A tryptophan exposed on a helix, flanked by prolines and aliphatic side chains and bordered by charges of both signs, posed a mixed chemical problem: a binder had to cover a greasy patch while accommodating its polar rim. The site belonged to a bacterial DUF86 domain-containing protein, and the binder was a nanobody. All structures and binding outcomes here were in silico predictions, not measurements.

Target sequence: MRRDEAYLLDILLSARRALKHVEGLSWETFETDELMQDAVMRPLEIMGEAAGHISEDFREAHPNIPWHKIIGIRNQLIHEYFRINRKTVWDTIKNDLPNLIWMIEPLVPGE

Starting nanobody: QVQLVESGGGLVQPGRSLRLSCAASGYIKSRNGYAWYRQAPGKQRELVASIFTDGWIYYADSVKGRFTISRDNGKNTVYLQMNSLKPEDTAVYYCNVNNNDYWGQGTQVTVSS

Numbering ran sequentially along each chain, without an antibody scheme. At the start, the binder's A35, Y37, S50, F52 and N98 surrounded target W102, while its D54, D61 and K64 formed salt bridges with target R16, K94 and E23, respectively. Every substitution was made in the binder, on the best design so far, called the incumbent.

The first mutant combined G33T, Y34W and Y58I. G33 and Y34 in CDR1 had only grazed target W102, while Y58 in CDR2 lay against target L19 and P98. Together, the substitutions likely disfavored complex formation strongly. No reliable pose emerged, so the loss could not be traced to any one of them.

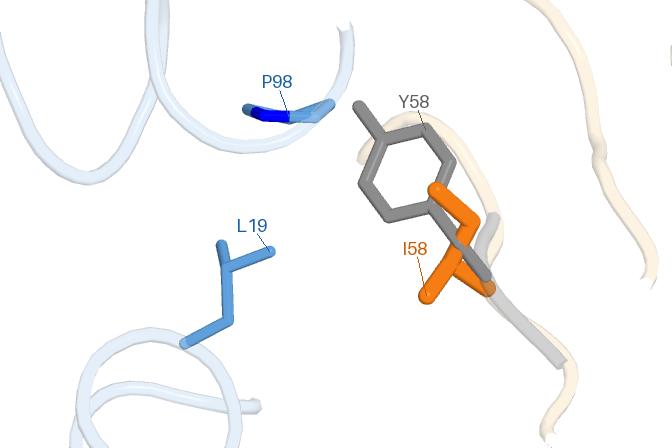
Y58I overlaid on the earlier pose near L19 and P98, with the old side chain gray, the new one orange and target residues blue. Dashes in these pictures mark polar contacts in a single prediction; the description keeps to bonds found in a majority of the models.

D54P and Y58F altered two CDR2 residues: the aspartate paired with target R16 and the tyrosine resting on target L19 and P98. The model expected binding to fall steeply, and it could not place the nanobody with confidence. Proline would forfeit the salt bridge and constrain the loop, although the missing tyrosine hydroxyl might also have mattered.

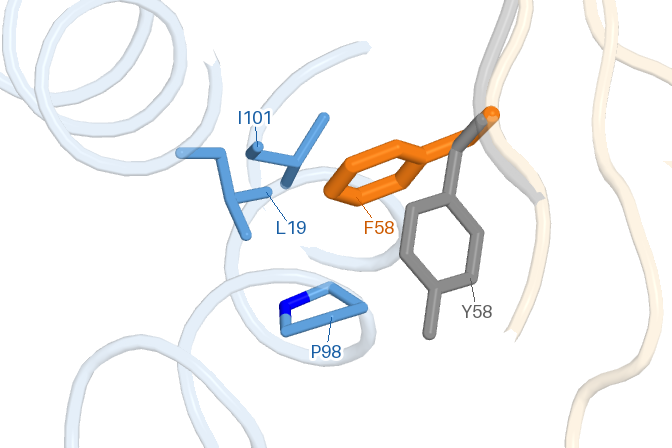
Y58F overlaid on the earlier pose, with target L19, P98 and I101.

V97W enlarged a CDR3 residue that had made only glancing contact with target W102. Predicted affinity stood below that of the incumbent. The new indole hardly reached W102 either. Elsewhere, binder T53 gained contacts with target E105, but binder W56 traded target R16 and I101 for K20, suggesting that the added bulk shifted the interface unhelpfully.

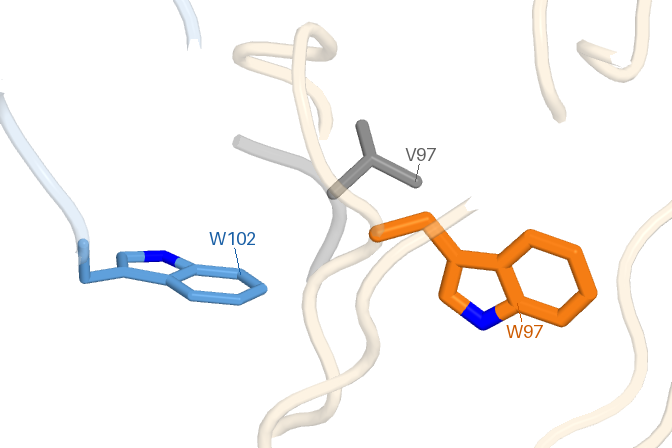
V97W shown with target W102.

F52E put an acid in place of the CDR2 ring that had packed against target I101, W102 and E105. The computed effect on binding was strongly favorable, and this mutant became the incumbent. E52 formed a salt bridge with target R16 and still touched E105, despite their like charges. The ion pair may have helped, but so may the removal of a bulky ring from a partly polar spot.

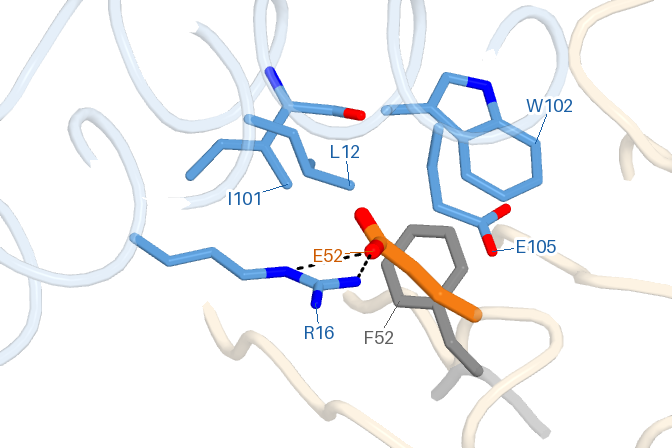
F52E among target R16, I101, W102 and E105.

N32S and T53R came next. N32 in CDR1 had no lasting target contact, whereas T53 in CDR2 touched and hydrogen-bonded to target E105. With both in place, the binder was predicted to hold the target more tightly, and both were carried forward. R53 formed a salt bridge with E105, packed against E105 and P106, and hydrogen-bonded to the target backbone at E105 and V108. Arginine suits the end of a helix, where carbonyls lack partners. S32 stayed out of contact, making R53 the more plausible contributor, though the two were never separated.

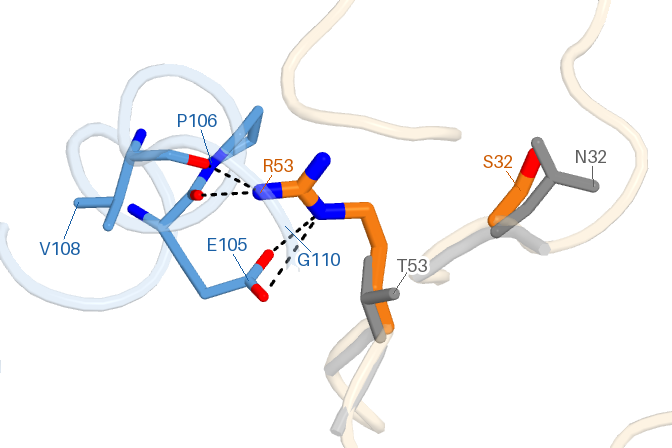
The T53R and N32S mutant, with target E105, P106, V108 and G110.

Y34W was then paired with N96K. Y34 had skimmed target W102, and N96 in CDR3 had both packed against it and hydrogen-bonded to it. The pair likely disfavored complex formation. W34 remained peripheral, and K96 kept the packing without the hydrogen bond. Binder N99 gained a hydrogen bond to W102, but binder N98 lost contact with target P106. Lysine may have been a poorer partner for the indole than a short amide, though Y34W could have shared responsibility.

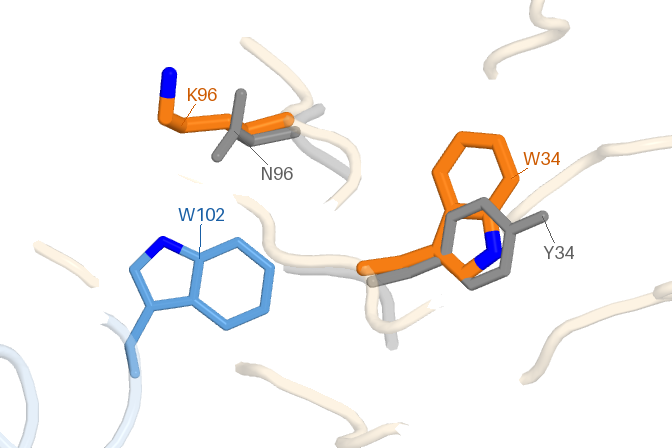
The N96K and Y34W mutant, with target W102.

S50L, N96P and N99H changed three binder residues around target W102: S50 in CDR2 packed on it, N96 hydrogen-bonded to it, and N99 in CDR3 touched both it and target M103. The model expected binding to drop sharply. L50 and H99 preserved their predecessors' packing, but P96 lost the hydrogen bond and nearly all contact. Proline may also have distorted the base of CDR3, although its role was not isolated.

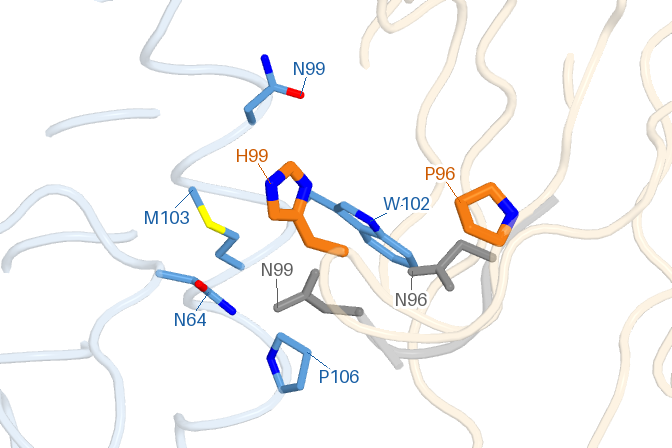
The N99H and N96P mutant, with target N64, W102, M103 and P106.

R53F, made alone, replaced the arginine that engaged target E105, P106 and the V108 backbone. Modelled affinity stood far below the incumbent's. F53 scarcely met E105, and a new contact between binder R31 and target G110 did not compensate. A phenyl ring offers neither charge nor hydrogen-bond donors, so this position appeared to need a polar partner for the end of the target helix.

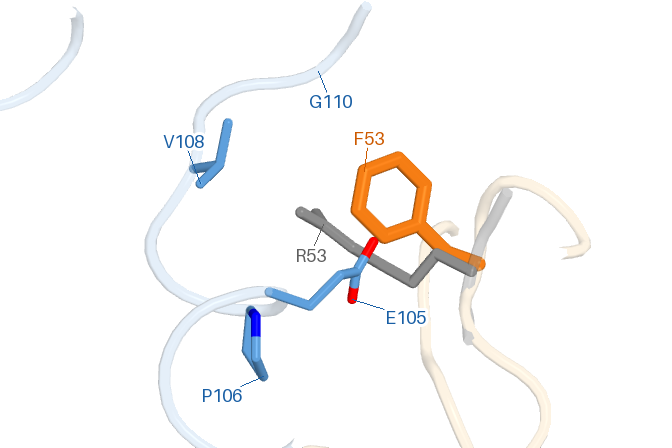
R53F near target E105, P106, V108 and G110.

Another mutant carried G33A, A35S and N99R. In the binder, G33 had brushed target W102, A35 in CDR1 had packed against it, and N99 had contacted W102 and M103. The predicted effect was severely detrimental, and the pose was uncertain. Crowding or extra polarity around the indole was a possible cause, but no single substitution could be blamed.

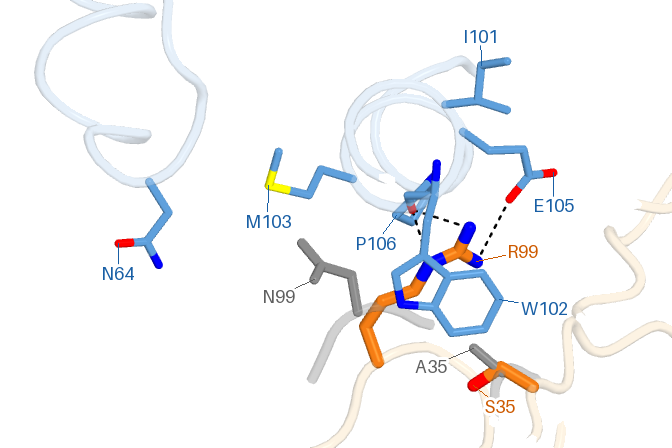
The N99R and A35S mutant, with target residues including W102, M103 and P106.

R53L and W56Y replaced the arginine paired with target E105 and the CDR2 tryptophan spanning target R16, L19 and I101. So altered, the binder was expected to hold the target much more loosely. No dependable pose was found. Leucine, like phenylalanine, could make none of the arginine's side-chain hydrogen bonds, and tyrosine might have covered less of the hydrophobic patch.

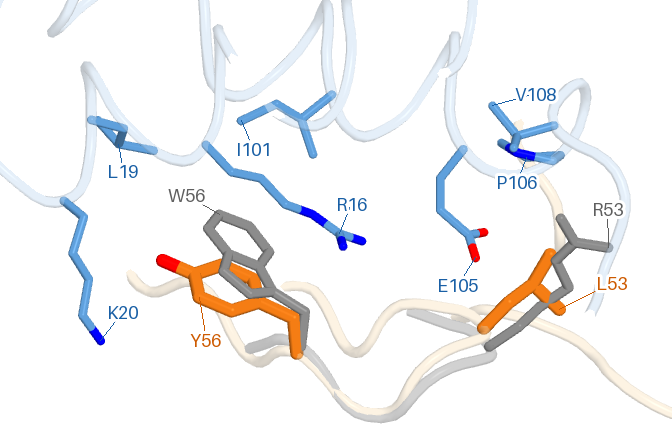
W56Y and R53L overlaid on the earlier pose, with target R16, L19, I101, E105 and V108.

E52Q and R53S removed two adjacent charges. In the incumbent, E52 lay against target W102 and E105, no longer paired with R16, while R53 held E105 and the nearby backbone. The pair likely left complex formation about unchanged, and the incumbent stayed. Q52 hydrogen-bonded to target R16 and the I101 backbone, and S53 hydrogen-bonded to E105. Relief of the repulsion between E52 and E105, along with these bonds, may have offset the lost arginine. Neither charge seemed indispensable when both went together.

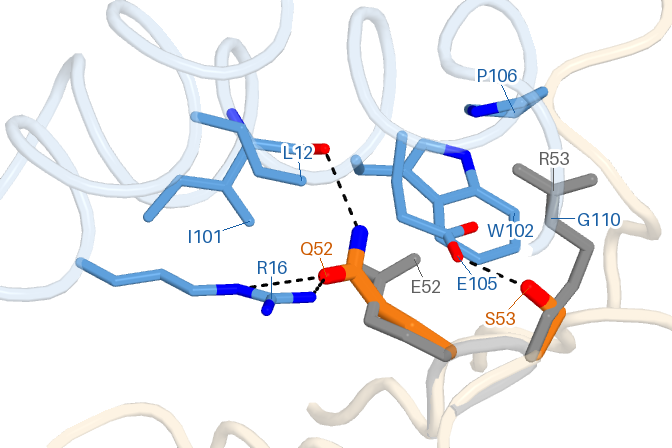
E52Q and R53S among target R16, I101, W102, E105 and P106.

Y34D changed only the CDR1 tyrosine at the fringe of target W102. The model expected binding to fall a long way and gave no trustworthy pose. So slight a contact did not explain the loss. The ring might have supported the nanobody's own loops, or a carboxylate might have been poorly tolerated there.

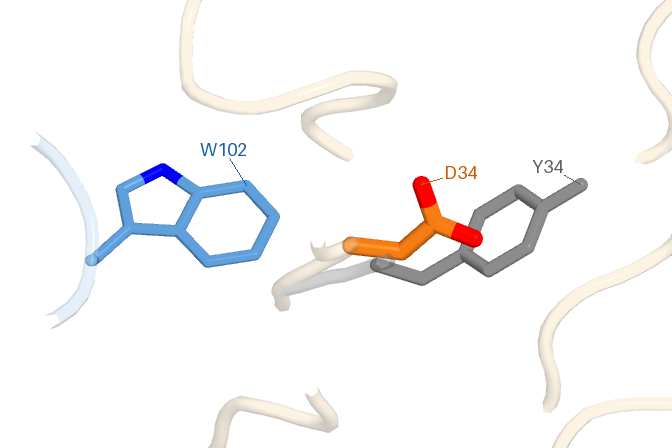
Y34D overlaid on the earlier pose, with target W102.

Y34S, R53S and N99D altered, respectively, that same tyrosine, the arginine bound to target E105, and the asparagine against target W102 and M103. Predicted affinity stood far beneath that of the incumbent, with no settled pose. Serine at 53 had been tolerated alongside Q52, but here E52 remained, with no arginine to balance it. Loss of the Y34 ring or a new charge beside W102 could equally have contributed.

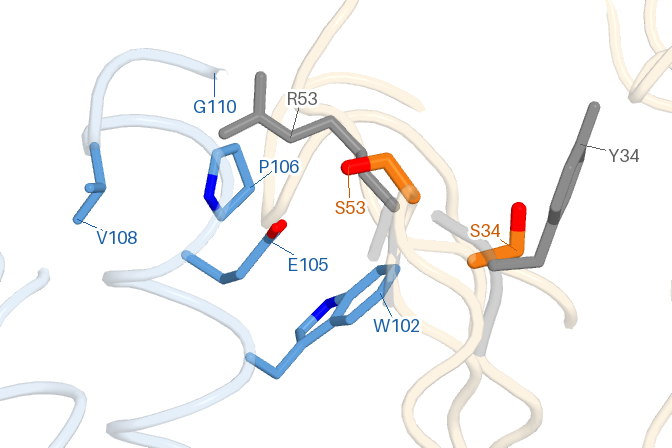
R53S and Y34S overlaid on the earlier pose, with target W102, E105, P106 and V108.

R31K, S50Q and E52A followed. R31 in CDR1 had no persistent target contact, S50 packed on target W102, and E52 lay against W102 and the like-charged E105. The computed effect on binding was favorable, and all three entered the incumbent. Q50 kept the W102 contact and reached the backbone of target P98 with a hydrogen bond. A52 touched E105 without repelling it, and K31 stayed clear of the target. Binder R53 added a backbone hydrogen bond to E105, though it left P106, and binder Y58 left L19. The new bonds and reduced repulsion plausibly helped, but their shares were unresolved. The result also suggested that the earlier gain at 52 owed more to losing phenylalanine than to acquiring charge.

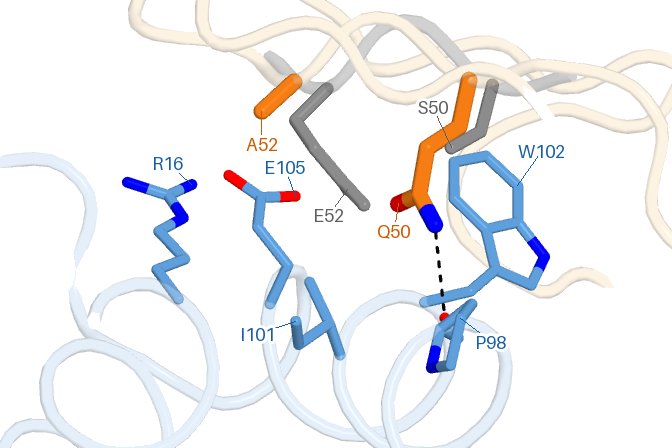
E52A and S50Q among target R16, P98, I101, W102 and E105.

N98W enlarged a CDR3 asparagine that by then only skirted target W102 and P106. With tryptophan there, the binder was predicted to grip the target far more loosely. W98 did pack against P106, and no other contact changes explained the decline. As at position 97, a large ring may have fitted the short loop poorly.

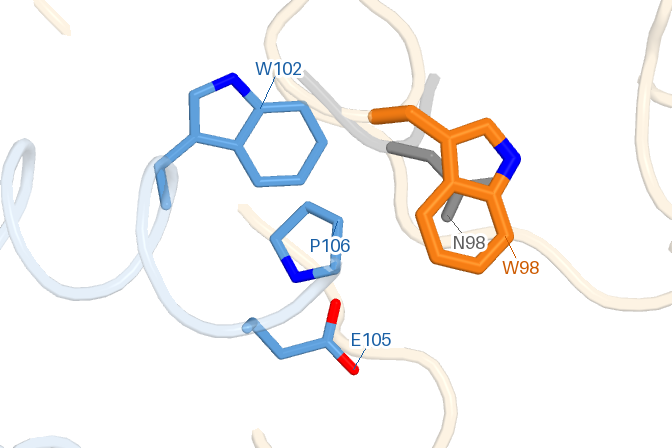
N98W near target W102, E105 and P106.

D54N, Y58M and N98L replaced the aspartate paired with target R16, the tyrosine on target P98, and the asparagine at the edge of target W102 and P106. The combination likely disfavored complex formation heavily, and the pose could not be established. Losing a salt bridge and a ring-on-proline contact together offered a plausible, unproven explanation.

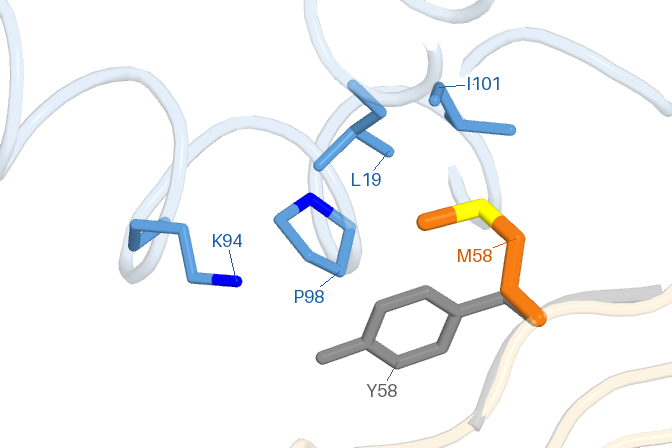
Y58M overlaid on the earlier pose, with target L19, K94, P98 and I101.

R53H, D54N and Y58R changed the CDR2 residues that held target E105, R16 and P98, respectively. The model expected binding to fall markedly and settled on no convincing arrangement. Histidine is shorter than arginine and mostly neutral, and asparagine is uncharged, so two salt bridges were probably lost along with the aromatic cover on P98.

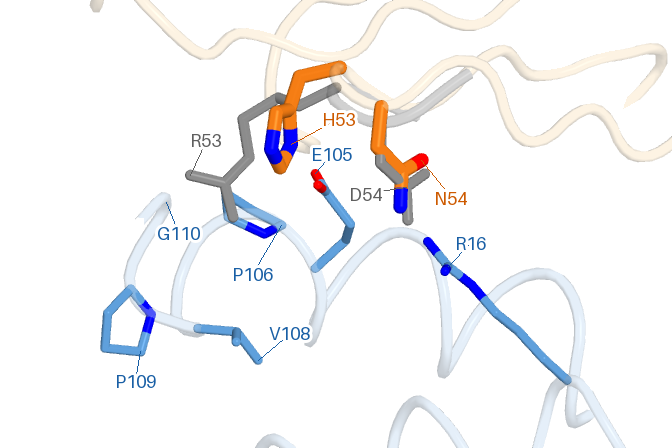
R53H and D54N overlaid on the earlier pose, with target R16, E105, P106 and V108.

D54F, W56V and N99Y replaced the acid facing target R16, the indole across target R16, L19 and I101, and the amide against target W102 and M103. Computed affinity stood far below the incumbent's. F54 packed on target R16 and E111 but could not form a salt bridge, and V56 reached only L19 and P98. Y99 kept its packing and hydrogen-bonded to target N64, yet framework residues Y37 and L47 lost contacts along the target helix. The new contacts apparently could not repay these losses.

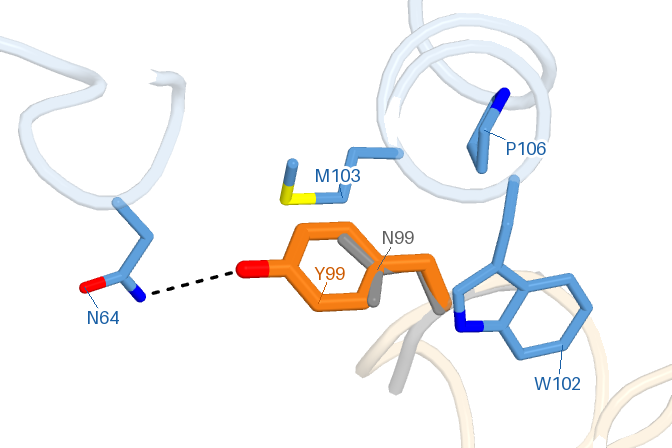
N99Y with target N64, W102, M103 and P106.

The best design overall was the incumbent left by R31K, S50Q and E52A. It differed from the start by R31K, N32S, S50Q, F52A and T53R, had a confidently modelled interface, and was predicted to bind far better.

Final nanobody: QVQLVESGGGLVQPGRSLRLSCAASGYIKSKSGYAWYRQAPGKQRELVAQIARDGWIYYADSVKGRFTISRDNGKNTVYLQMNSLKPEDTAVYYCNVNNNDYWGQGTQVTVSS

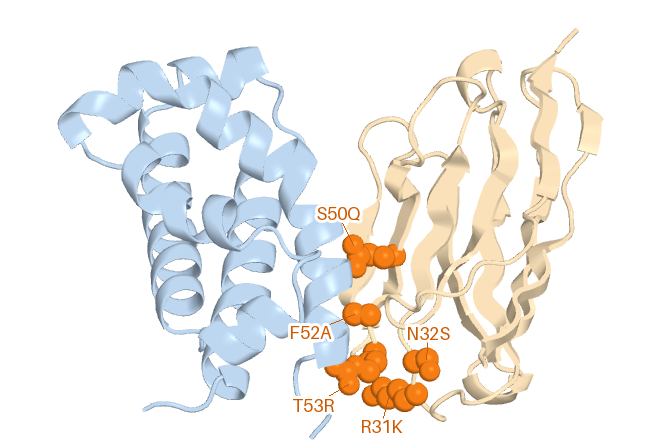
The whole final complex, with the target pale blue, the binder pale orange and the side chains that differ from the start as orange spheres.

The predictions favored a binder that surrounded target W102 with A35, Y37 and the amides of Q50, N96 and N99, with Q50 also reaching the target backbone at P98. Position 52 did better with alanine or a polar side chain than with phenylalanine. Position 53 favored a hydrogen-bond donor for target E105, with arginine in the best design and serine tolerated beside Q52. The best design also kept W56 over target R16, L19 and I101, Y58 and L47 on target P98, and an acid at 54 facing R16. Every mutant that changed 54, 56 or 58 fared much worse, though each carried other substitutions too. The framework salt bridges from D61 and K64 to target K94 and E23 were retained but never tested.

The clearest things to avoid, according to the predictions, were phenylalanine at 52 or 53, tryptophan at 97 or 98, and aspartate in place of Y34, even though that ring hardly touched the target. Overall, the modelled site favored keeping the existing cover on its hydrophobic patch and matching its polar rim over adding more bulk.